# Mutating a minibinder against a Bacillaceae DUF4489 protein

The target is a DUF4489 domain-containing protein from Bacillaceae.

Target sequence: MQTIPFLNCGKVFKVNLPKKLMNNDPPINLAAVKVNPRNIEMPCVLFNYSQILEFEIFGLNPSLSIVYRLVRKSNHTGKIKVLEKWTYKASEIFPTVVQNIKSIEPLVLNFCDCLDDRSNKSFTYIVQIEEIIVNNATFNITNQEISAIVSCGESE

Starting binder sequence: DDDEELVRKAKSIVRREVSKSSGASAKFRVEKRKGVVALTINLSGDPYFIASVIKKLRELFEENAPASSKFVIRINYMLKQKQIEKLEKLLKQ

Structure prediction before any mutation:
Amino acid sequence: MQTIPFLNCGKVFKVNLPKKLMNNDPPINLAAVKVNPRNIEMPCVLFNYSQILEFEIFGLNPSLSIVYRLVRKSNHTGKIKVLEKWTYKASEIFPTVVQNIKSIEPLVLNFCDCLDDRSNKSFTYIVQIEEIIVNNATFNITNQEISAIVSCGESE
Amino acid sequence: DDDEELVRKAKSIVRREVSKSSGASAKFRVEKRKGVVALTINLSGDPYFIASVIKKLRELFEENAPASSKFVIRINYMLKQKQIEKLEKLLKQ
């Protein structure tokens, strides 16, 4: 069997995002994609997640900080490994009297996950938010997409 | 127009920093509403690039604060965990 790149499309969860989420709160699942590497030895998976972040400021010294994380969950054992974290920051660098200002920002999270264990068992990538800090602003996440492309050199 | 000049100066600072840093980029959005000019700058690059931009833009606004009371600059960026820690250290200096 030759190795041919194949695409898995995931699911987006409908969630209500709070204005504050601290590291000791449970992370919030945004989206997930299941991957079965089949019989590929040492597979490499290109993970992609995208969204639109909409936020509006309405006070002095507005700011937004969101920490995303990518985890890999074994579908057989339930073990979770944190693969990467990203922090998105939006802040003003000059205090002023603020009018309502709306921003619409695309965000993309990419990660290349090359598995070095010999397990052929399936797993799930989950994009989570683990921290939210918002001051004098509101935000919303829309237009989410998640996928994974499984590839590697030919294997026997 | 003083606000348009500040927008130009801010963009010029950012563009110079982009040219100095491999793989760096910036996108600008200017919105004008009822006497307020808002400049949004989306930065992509390493922590040194982002820190330099933030510091230079702070200097610009400190120099122009009395003339820029109706001007807003927002800086947006996303960094991986180790890079955000490095950025925070650079900004404390």
């Amino acid at each position: 069997m030759q190795t041919i790149p194949f695409l898995n499309c995931g699911k987006v969860f409908k969630v209500n995002l709070p204005k504050k989420l601290m590291n000791n709160d449970p992370p919030i699942n945004l989206a997930a994609v299941k991957v079965n590497p089949r019989n590929i030895e040492m597979p490499c998976v290109l993970f992609n997640y995208s969204q639109i972040l909409e936020f509006e400021i309405f006070g002095l010294n507005p700011s937004l900080s969101i920490v995303y994380r990518l985890v890999r969950k074994s579908n057989h054992t339930g073990k979770i490994k944190v693969l990467e974290k990203w922090t998105y920051k939006a802040s003003e660098i000059f205090p002023t009297v603020v009018q309502n200002i709306k921003s619409i920002e695309p965000l993309v999270l990419n990660f290349c996950d090359c598995l070095d264990d010999r397990s052929n068992k399936s797993f799930t990538y989950i994009v989570q938010i683990e921290e939210i800090i918002v001051n004098n602003a509101t935000f919303n996440i829309t237009n989410q997409e998640i996928s994974a492309i499984v590839s590697c050199g030919e294997s026997e | 127009d003083d606000d348009e000049e500040l927008v130009r100066k801010a963009k010029s600072i950012v563009r110079r920093e982009v040219s100095k840093s491999s793989g760096a980029s910036a996108k600008f959005r200017v919105e004008k509403r009822k006497g307020v000019v808002a400049l949004t700058i989306n930065l992509s690059g390493d922590p040194y690039f982002i820190a330099s931009v933030i510091k230079k833009l702070r200097e610009l606004f400190e120099e122009n604060a009395p003339a820029s009371s109706k001007f807003v600059i927002r800086i947006n960026y996303m960094l991986k965990q180790k890079q955000i820690e490095k950025l925070e250290k650079l900004l404390k200096q």

All structures here are computed rather than measured, and every effect on binding is a prediction drawn from how a model scores the interface.

1. What does M78N+E88D do to the starting binder, our first template? Binder M78, on strand 3, lies against target W86, Y88, L107 and L109, while E88 on helix 3 grazes target K89. The result is far inferior by the score, so the template stays. N78 hydrogen-bonds to the backbone of target Y88 but loses both leucines, and D88 forms a salt bridge with target K89. The new polar contacts probably cannot repay the lost hydrophobic packing, though neither mutation is tested alone.

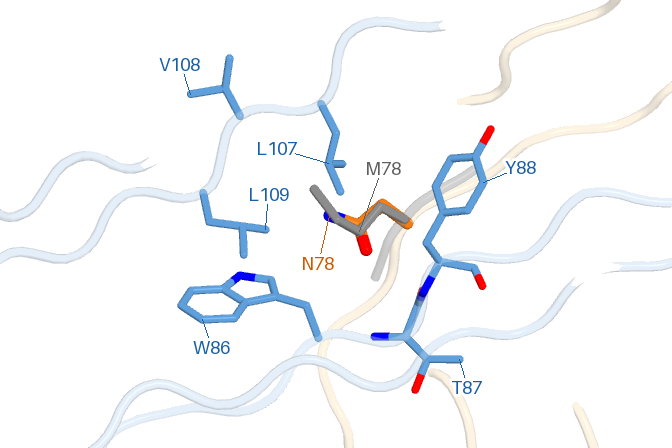
M78N beside target W86, Y88, L107 and L109, with the old side chain gray, the new one orange and target residues blue. These views use one predicted model apiece and draw its polar contacts as dashes; the description keeps to bonds found in a majority of the models.

2. How does I75V+M78L fare? Binder I75, also on strand 3, pairs its backbone with target S91 and rests on I93, while M78 covers the patch around target W86. The score is about level, and neither mutation is kept. V75 preserves both contacts, and L78 still reaches target W86, Y88 and L109, suggesting that both sites accept a similar hydrophobic side chain.

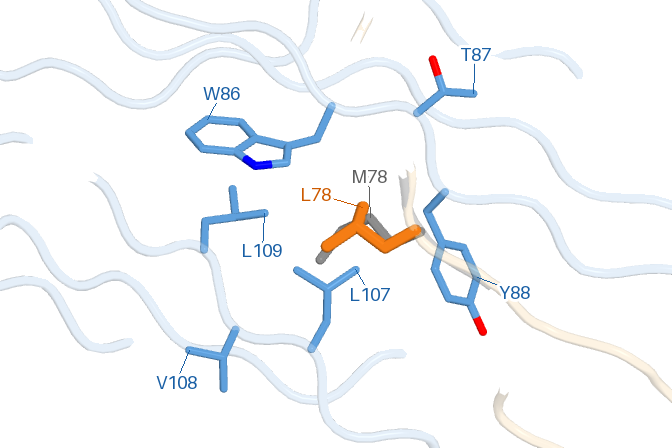
M78L with target W86, Y88, L107 and L109.

3. What comes of F71V+I75V? Binder F71 sits in a loop that brushes target F94 and T96, and I75 meets target S91 and I93. The design roughly ties with the template, which remains. V75 again holds its contacts, and V71 skims target F94. The ring at binder position 71 seems to contribute little.

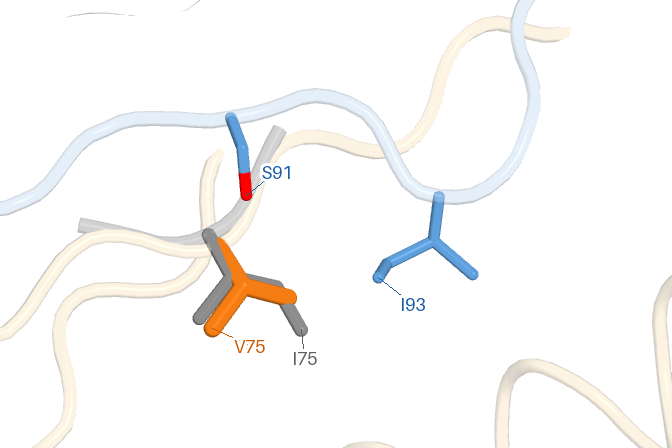
I75V next to target S91 and I93.

4. What happens with F61R+R74P? Binder F61, on helix 2, leans on target F94; R74, on strand 3, touches target E92 and hydrogen-bonds to S103. This design is superior by the score and becomes the template. R61 contacts both F94 and P95 of the target, while P74 trades the arginine's partners for target I57. Either new contact could help, as could the backbone rigidity of proline, so the credit belongs to the pair.

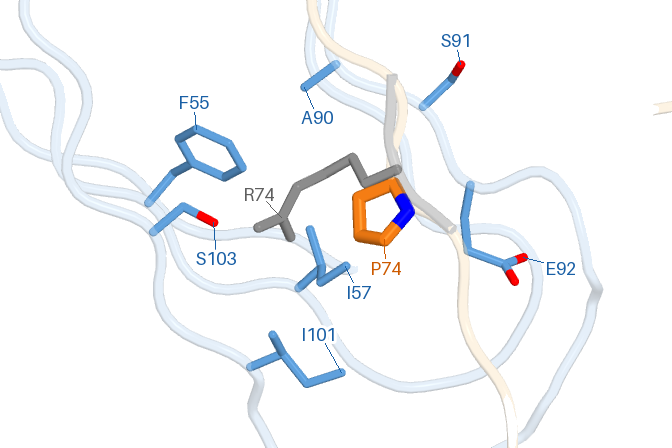
R74P among target I57, E92 and S103.

5. Does N42Q+E88D change anything? In this template, binder N42 on strand 2 has only a faint contact with target E105, as E88 does with target K89. The score hardly moves, and the template stands. Q42 lightly touches target E105, P106 and L107, while D88 has no lasting partner. Both positions appear peripheral.

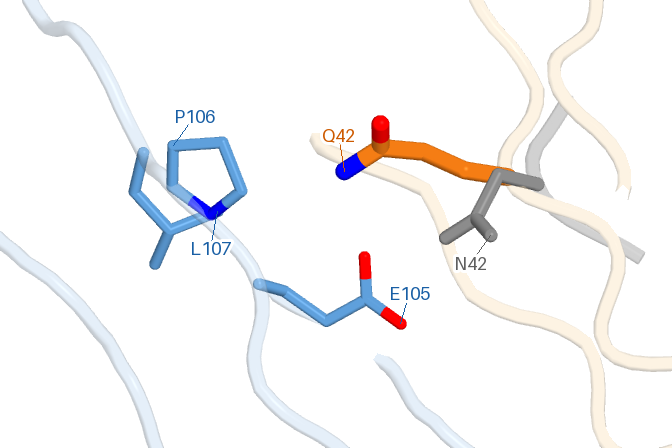
N42Q near target E105, P106 and L107.

6. Where does R61K+Y77N lead? Binder R61 lies against target F94 and P95, and Y77 on strand 3 both pairs with the backbone of target K89 and presses against that residue. By the score the variant is far inferior, and it is dropped. K61 retains the arginine's partners. N77 keeps the backbone bond but loses the packing, and neighboring N76 leaves target A90. The likelier cause is removal of the aromatic ring, a good surface for the long hydrocarbon stem of a lysine.

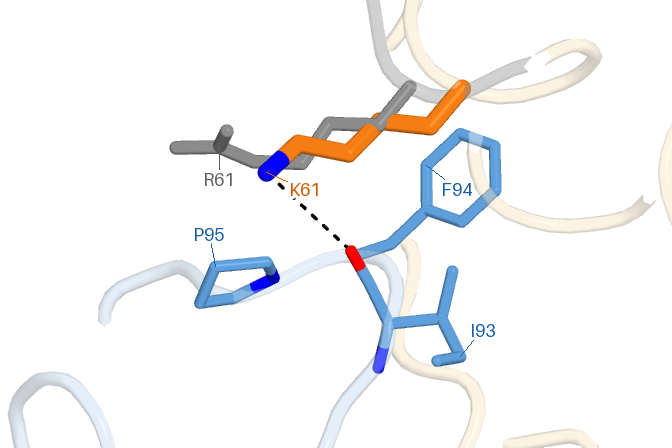
R61K alongside target I93, F94 and P95.

7. What about R61Y+Q81E? Binder R61 meets target F94 and P95, while Q81 on helix 3 rests against target K85 and shares a backbone hydrogen bond with it. The outcome is essentially unchanged, so the template is retained. Y61 and E81 reproduce all these contacts, which suggests that a positive charge is not essential at position 61.

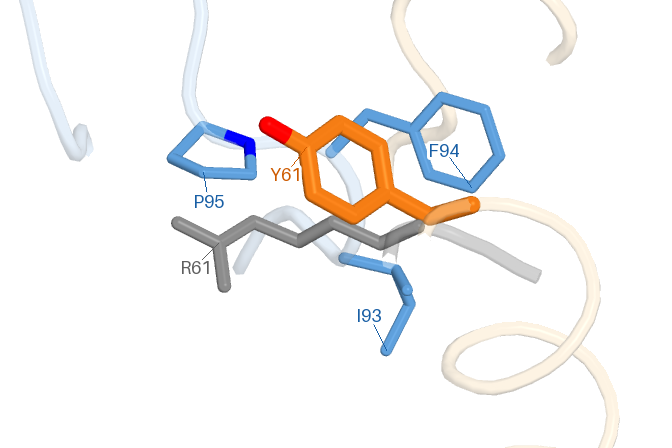
R61Y with target I93, F94 and P95.

8. How does the interface respond to R29E+M78K? Binder R29, on strand 1, forms a salt bridge with target E105, and M78 covers target W86, T87, Y88 and L109. The pair proves far inferior by the score and is discarded. E29 puts a negative charge near target E105. K78 still touches the patch and hydrogen-bonds to the backbone of target V108, but brings a charge onto a largely nonpolar surface. Repulsion and the cost of stripping water from lysine may both contribute.

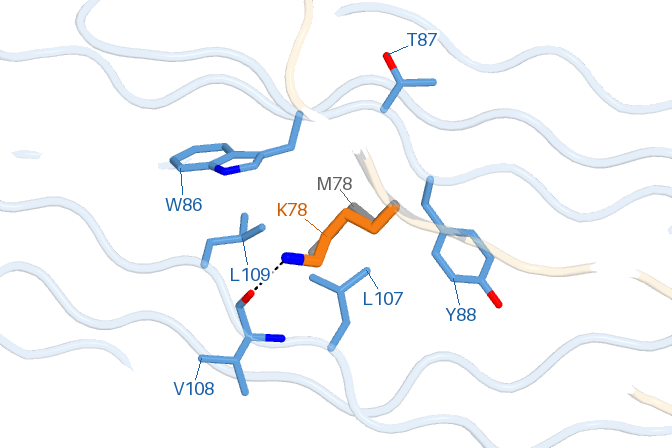
M78K amid target W86, L107, V108 and L109.

9. What follows from S69N+I75D? Binder S69, on helix 2, makes a backbone hydrogen bond to target T96, and I75 engages target S91 and I93. The template stays, as this design is far inferior by the score. N69 only grazes target T96, and binder P74 loses target I57. D75 keeps both partners, but a carboxylate probably suits the hydrophobic target I93 much less than isoleucine or valine does. The lost hydrogen bond may add to the cost.

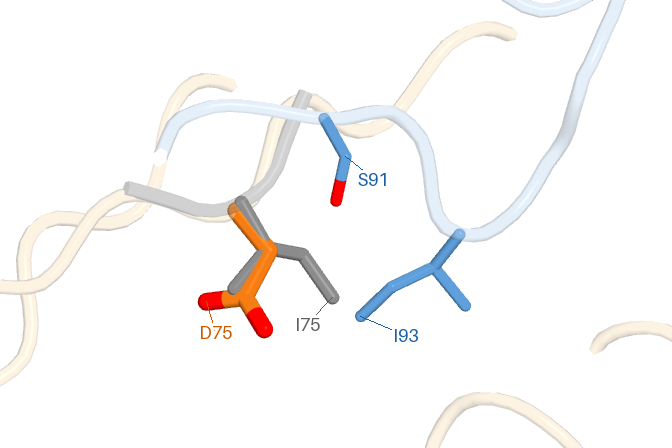
I75D beside target S91 and I93.

10. What is the effect of V53S+Y77F? Binder V53, on helix 2, has no consistent contact with the target, whereas Y77 lies along target K89. Superior by the score, this variant takes over as the template. S53 remains off the interface, and F77 keeps the packing and backbone bond. Elsewhere, binder R58 gains a hydrogen bond to the backbone of target I93, binder I73 loses its own, and V72 eases away from target E92 and T96. These contacts do not clearly explain the gain or show which mutation supplies it.

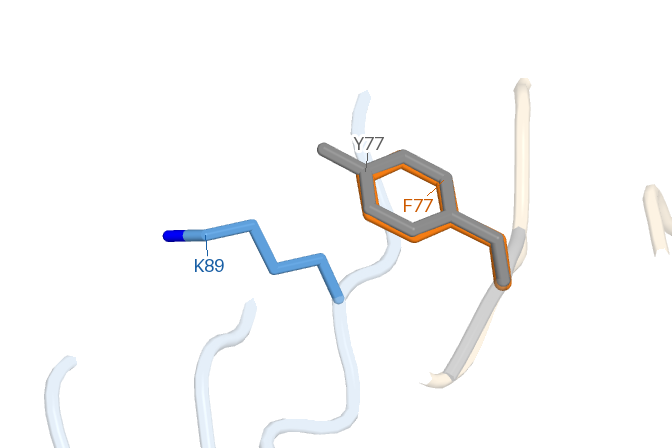
Y77F next to target K89.

11. How does N76H+F77Y compare? On binder strand 3, N76 touches target A90 and F77 touches target K89. The design is inferior by the score and is set aside. H76 adds contacts with target F55, Y88 and E105, including a hydrogen bond to Y88, and Y77 holds its place, but binder R29 loses its bond to target S103. The larger histidine may disturb its surroundings; extra contacts need not mean stronger predicted binding.

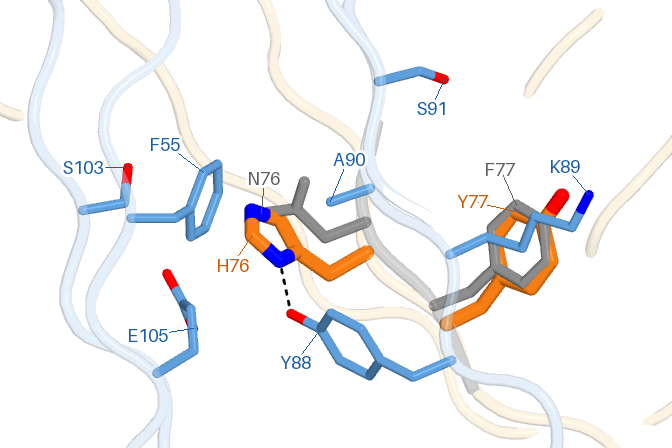
N76H+F77Y with target F55, Y88, K89, A90 and E105.

12. What does R61M+I84A bring? Binder R61 now rests on target F94, and I84 on helix 3 sits against target T87 and K89. This combination is far inferior by the score, leaving the template in place. M61 shifts to target I93, A84 scarcely reaches target T87, and binder R33 and R58 lose hydrogen bonds to the target backbone. Alanine is plausibly too small to replace the isoleucine, although the shift at position 61 could matter too.

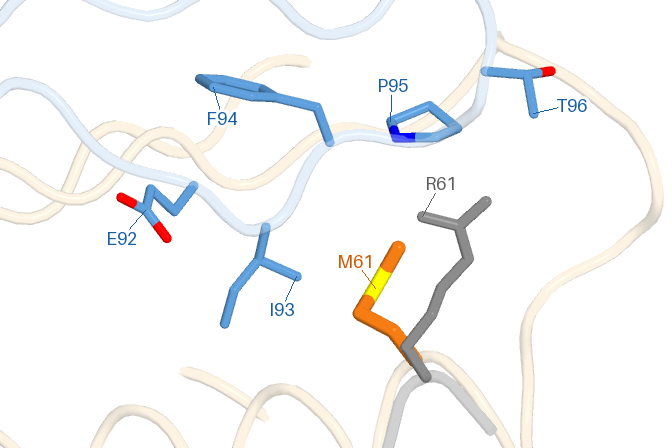
R61M near target I93, F94 and P95.

13. What results from E31R+L79F? Binder E31, on strand 1, skims target I101 and K102, while L79 on strand 3 pairs its backbone with target T87. The score marks the variant as far inferior, and it is not adopted. F79 keeps the pairing and R31 brushes target K102, but binder R29, R33 and R58 all lose hydrogen bonds to the target. The bulky ring might alter how the binder sits, though the contacts at the mutated sites offer no clear cause.

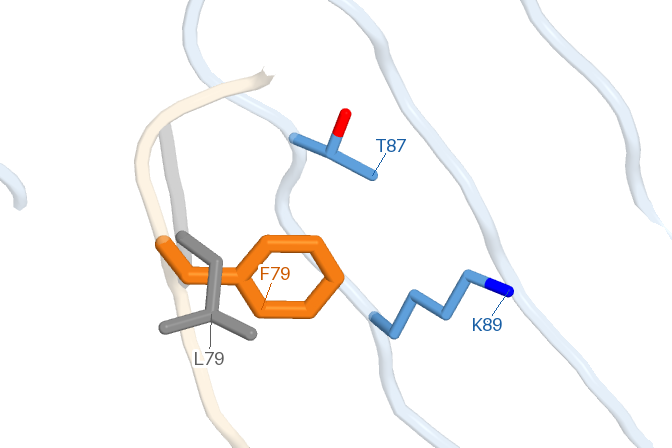
L79F beside target T87 and K89.

14. Does V72S+I75V make a difference? Binder V72, in a loop, lightly touches target E92, T96, V97 and V98, and I75 meets target S91 and I93. The design scores on a par with the template, which carries on. S72 makes only glancing contacts, and V75 keeps both partners. Once more, a branched hydrophobic side chain seems sufficient at position 75.

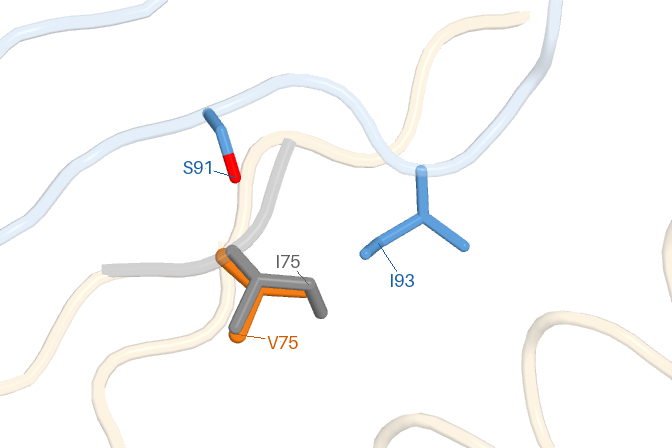
I75V with target S91 and I93.

15. How does T40I+F77Y turn out? Binder T40, on strand 2, just reaches target I101, and F77 lies along target K89. There is no appreciable change in the score, and neither mutation is carried forward. I40 settles against target I101, Y77 keeps the ring's contacts, and binder E88 gains a salt bridge to target K89. Either ring appears workable at position 77, unless the two mutations offset each other.

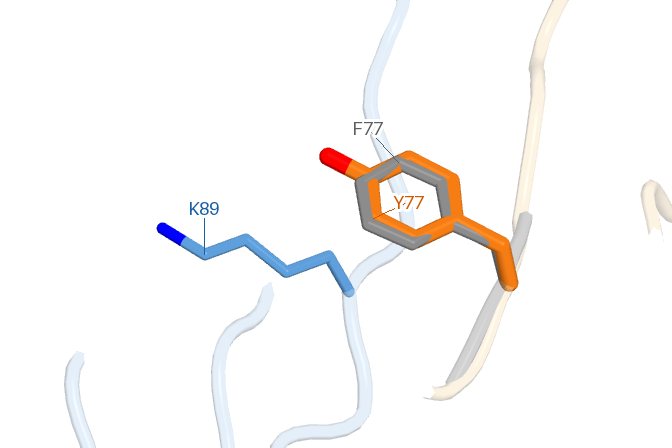
F77Y alongside target K89.

16. What happens under K80D+Q81R? Binder K80, on strand 3, forms a salt bridge with target E84, and Q81 touches target K85 and pairs with its backbone. Far inferior by the score, the design does not replace the template. D80 sets a negative charge close to target E84, while R81 takes up a salt bridge to that glutamate and keeps its backbone bond. Moving the positive charge along the chain apparently fails to make up for repulsion at position 80.

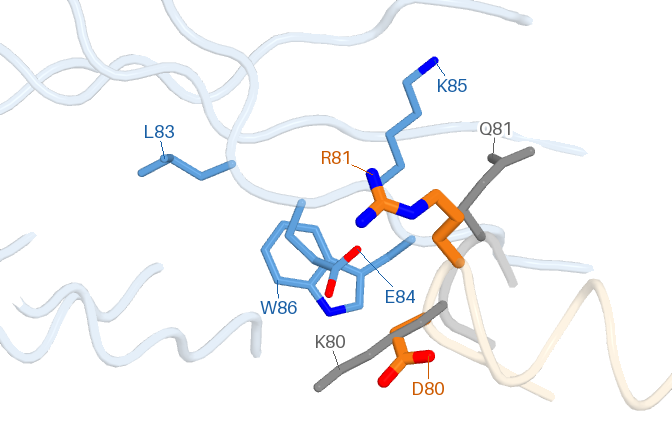
K80D+Q81R near target E84 and K85.

17. Where does E31M+L79A land? Binder E31 has slight contact with target I101 and K102, and L79 bonds backbone to backbone with target T87. It is far inferior by the score, so the template holds. M31 lies against target I101 and A79 keeps the backbone bond, while binder R29 loses its bond to target S103. Leucine may be the size needed to support strand 3, since both larger and smaller replacements fare poorly, but each comes with a mutation of E31.

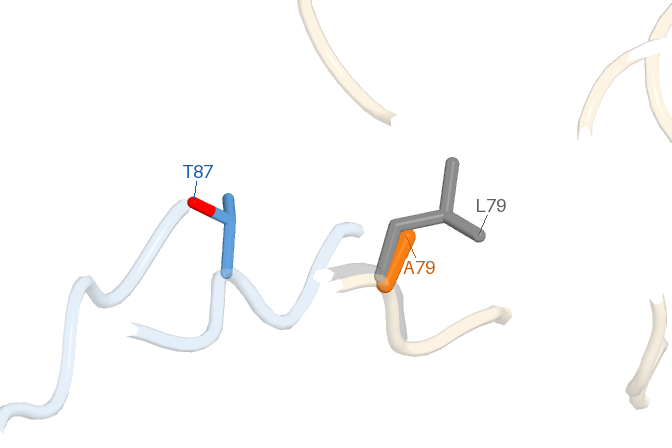
L79A next to target T87.

18. What does L57M+R61H do? On binder helix 2, L57 grazes target I93 and R61 leans on target F94. The variant is inferior by the score and is not kept. M57 brushes target F94 and H61 still rests on it, but hydrogen bonds from binder R58 to target I93 and from binder I73 to target E92 disappear. A poorer fit along this stretch of the target is a possible reason.

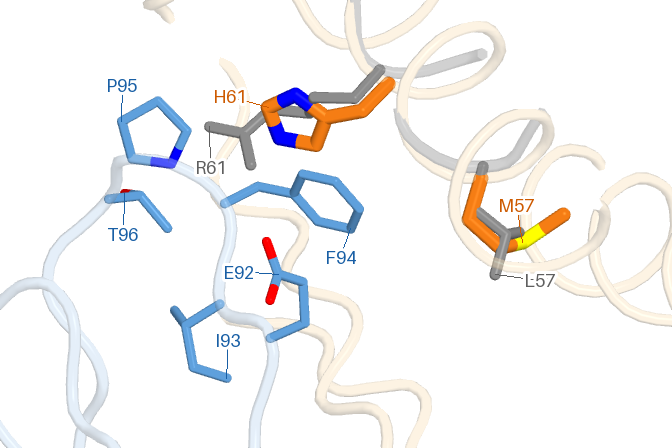
L57M+R61H with target E92, I93 and F94.

The best design is the template from round 10. It carries V53S+F61R+R74P+Y77F, is far superior to the start by the score, and has a confidently predicted interface.

Final binder sequence: DDDEELVRKAKSIVRREVSKSSGASAKFRVEKRKGVVALTINLSGDPYFIASSIKKLRELREENAPASSKFVIPINFMLKQKQIEKLEKLLKQ

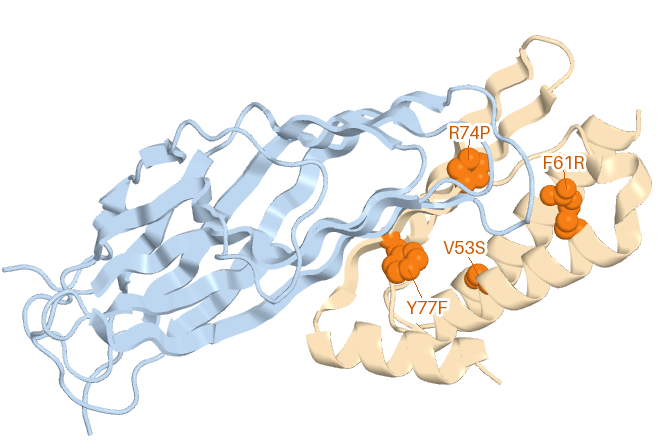
The final complex, with the target pale blue, the binder pale orange and side chains that differ from the start as orange spheres.

The predictions favor a binder that pairs its backbone with the target strand from K85 to S91, using binder positions 75, 77, 79 and 81. That pairing survives in several far inferior designs, so side chains appear to matter as well. Favored binder residues are isoleucine or valine at 75 against target I93, an aromatic ring at 77 along target K89, and methionine or leucine at 78 over target W86, Y88 and L109. The predictions also support keeping binder L79 and I84, with K80 facing target E84 and R29 near target S103 and E105.

Binder R61 on target F94 and P74 on target I57 are favored as a pair, with tyrosine also tolerated at 61; S53 and F77 are likewise favored together. Because the mutations come in pairs, these preferences at single positions remain inferences. The predictions argue against polar or charged side chains at binder positions 75 and 78, losing the ring at 77, resizing 79, shrinking 84, and placing acids at 29 or 80 opposite the target's glutamates.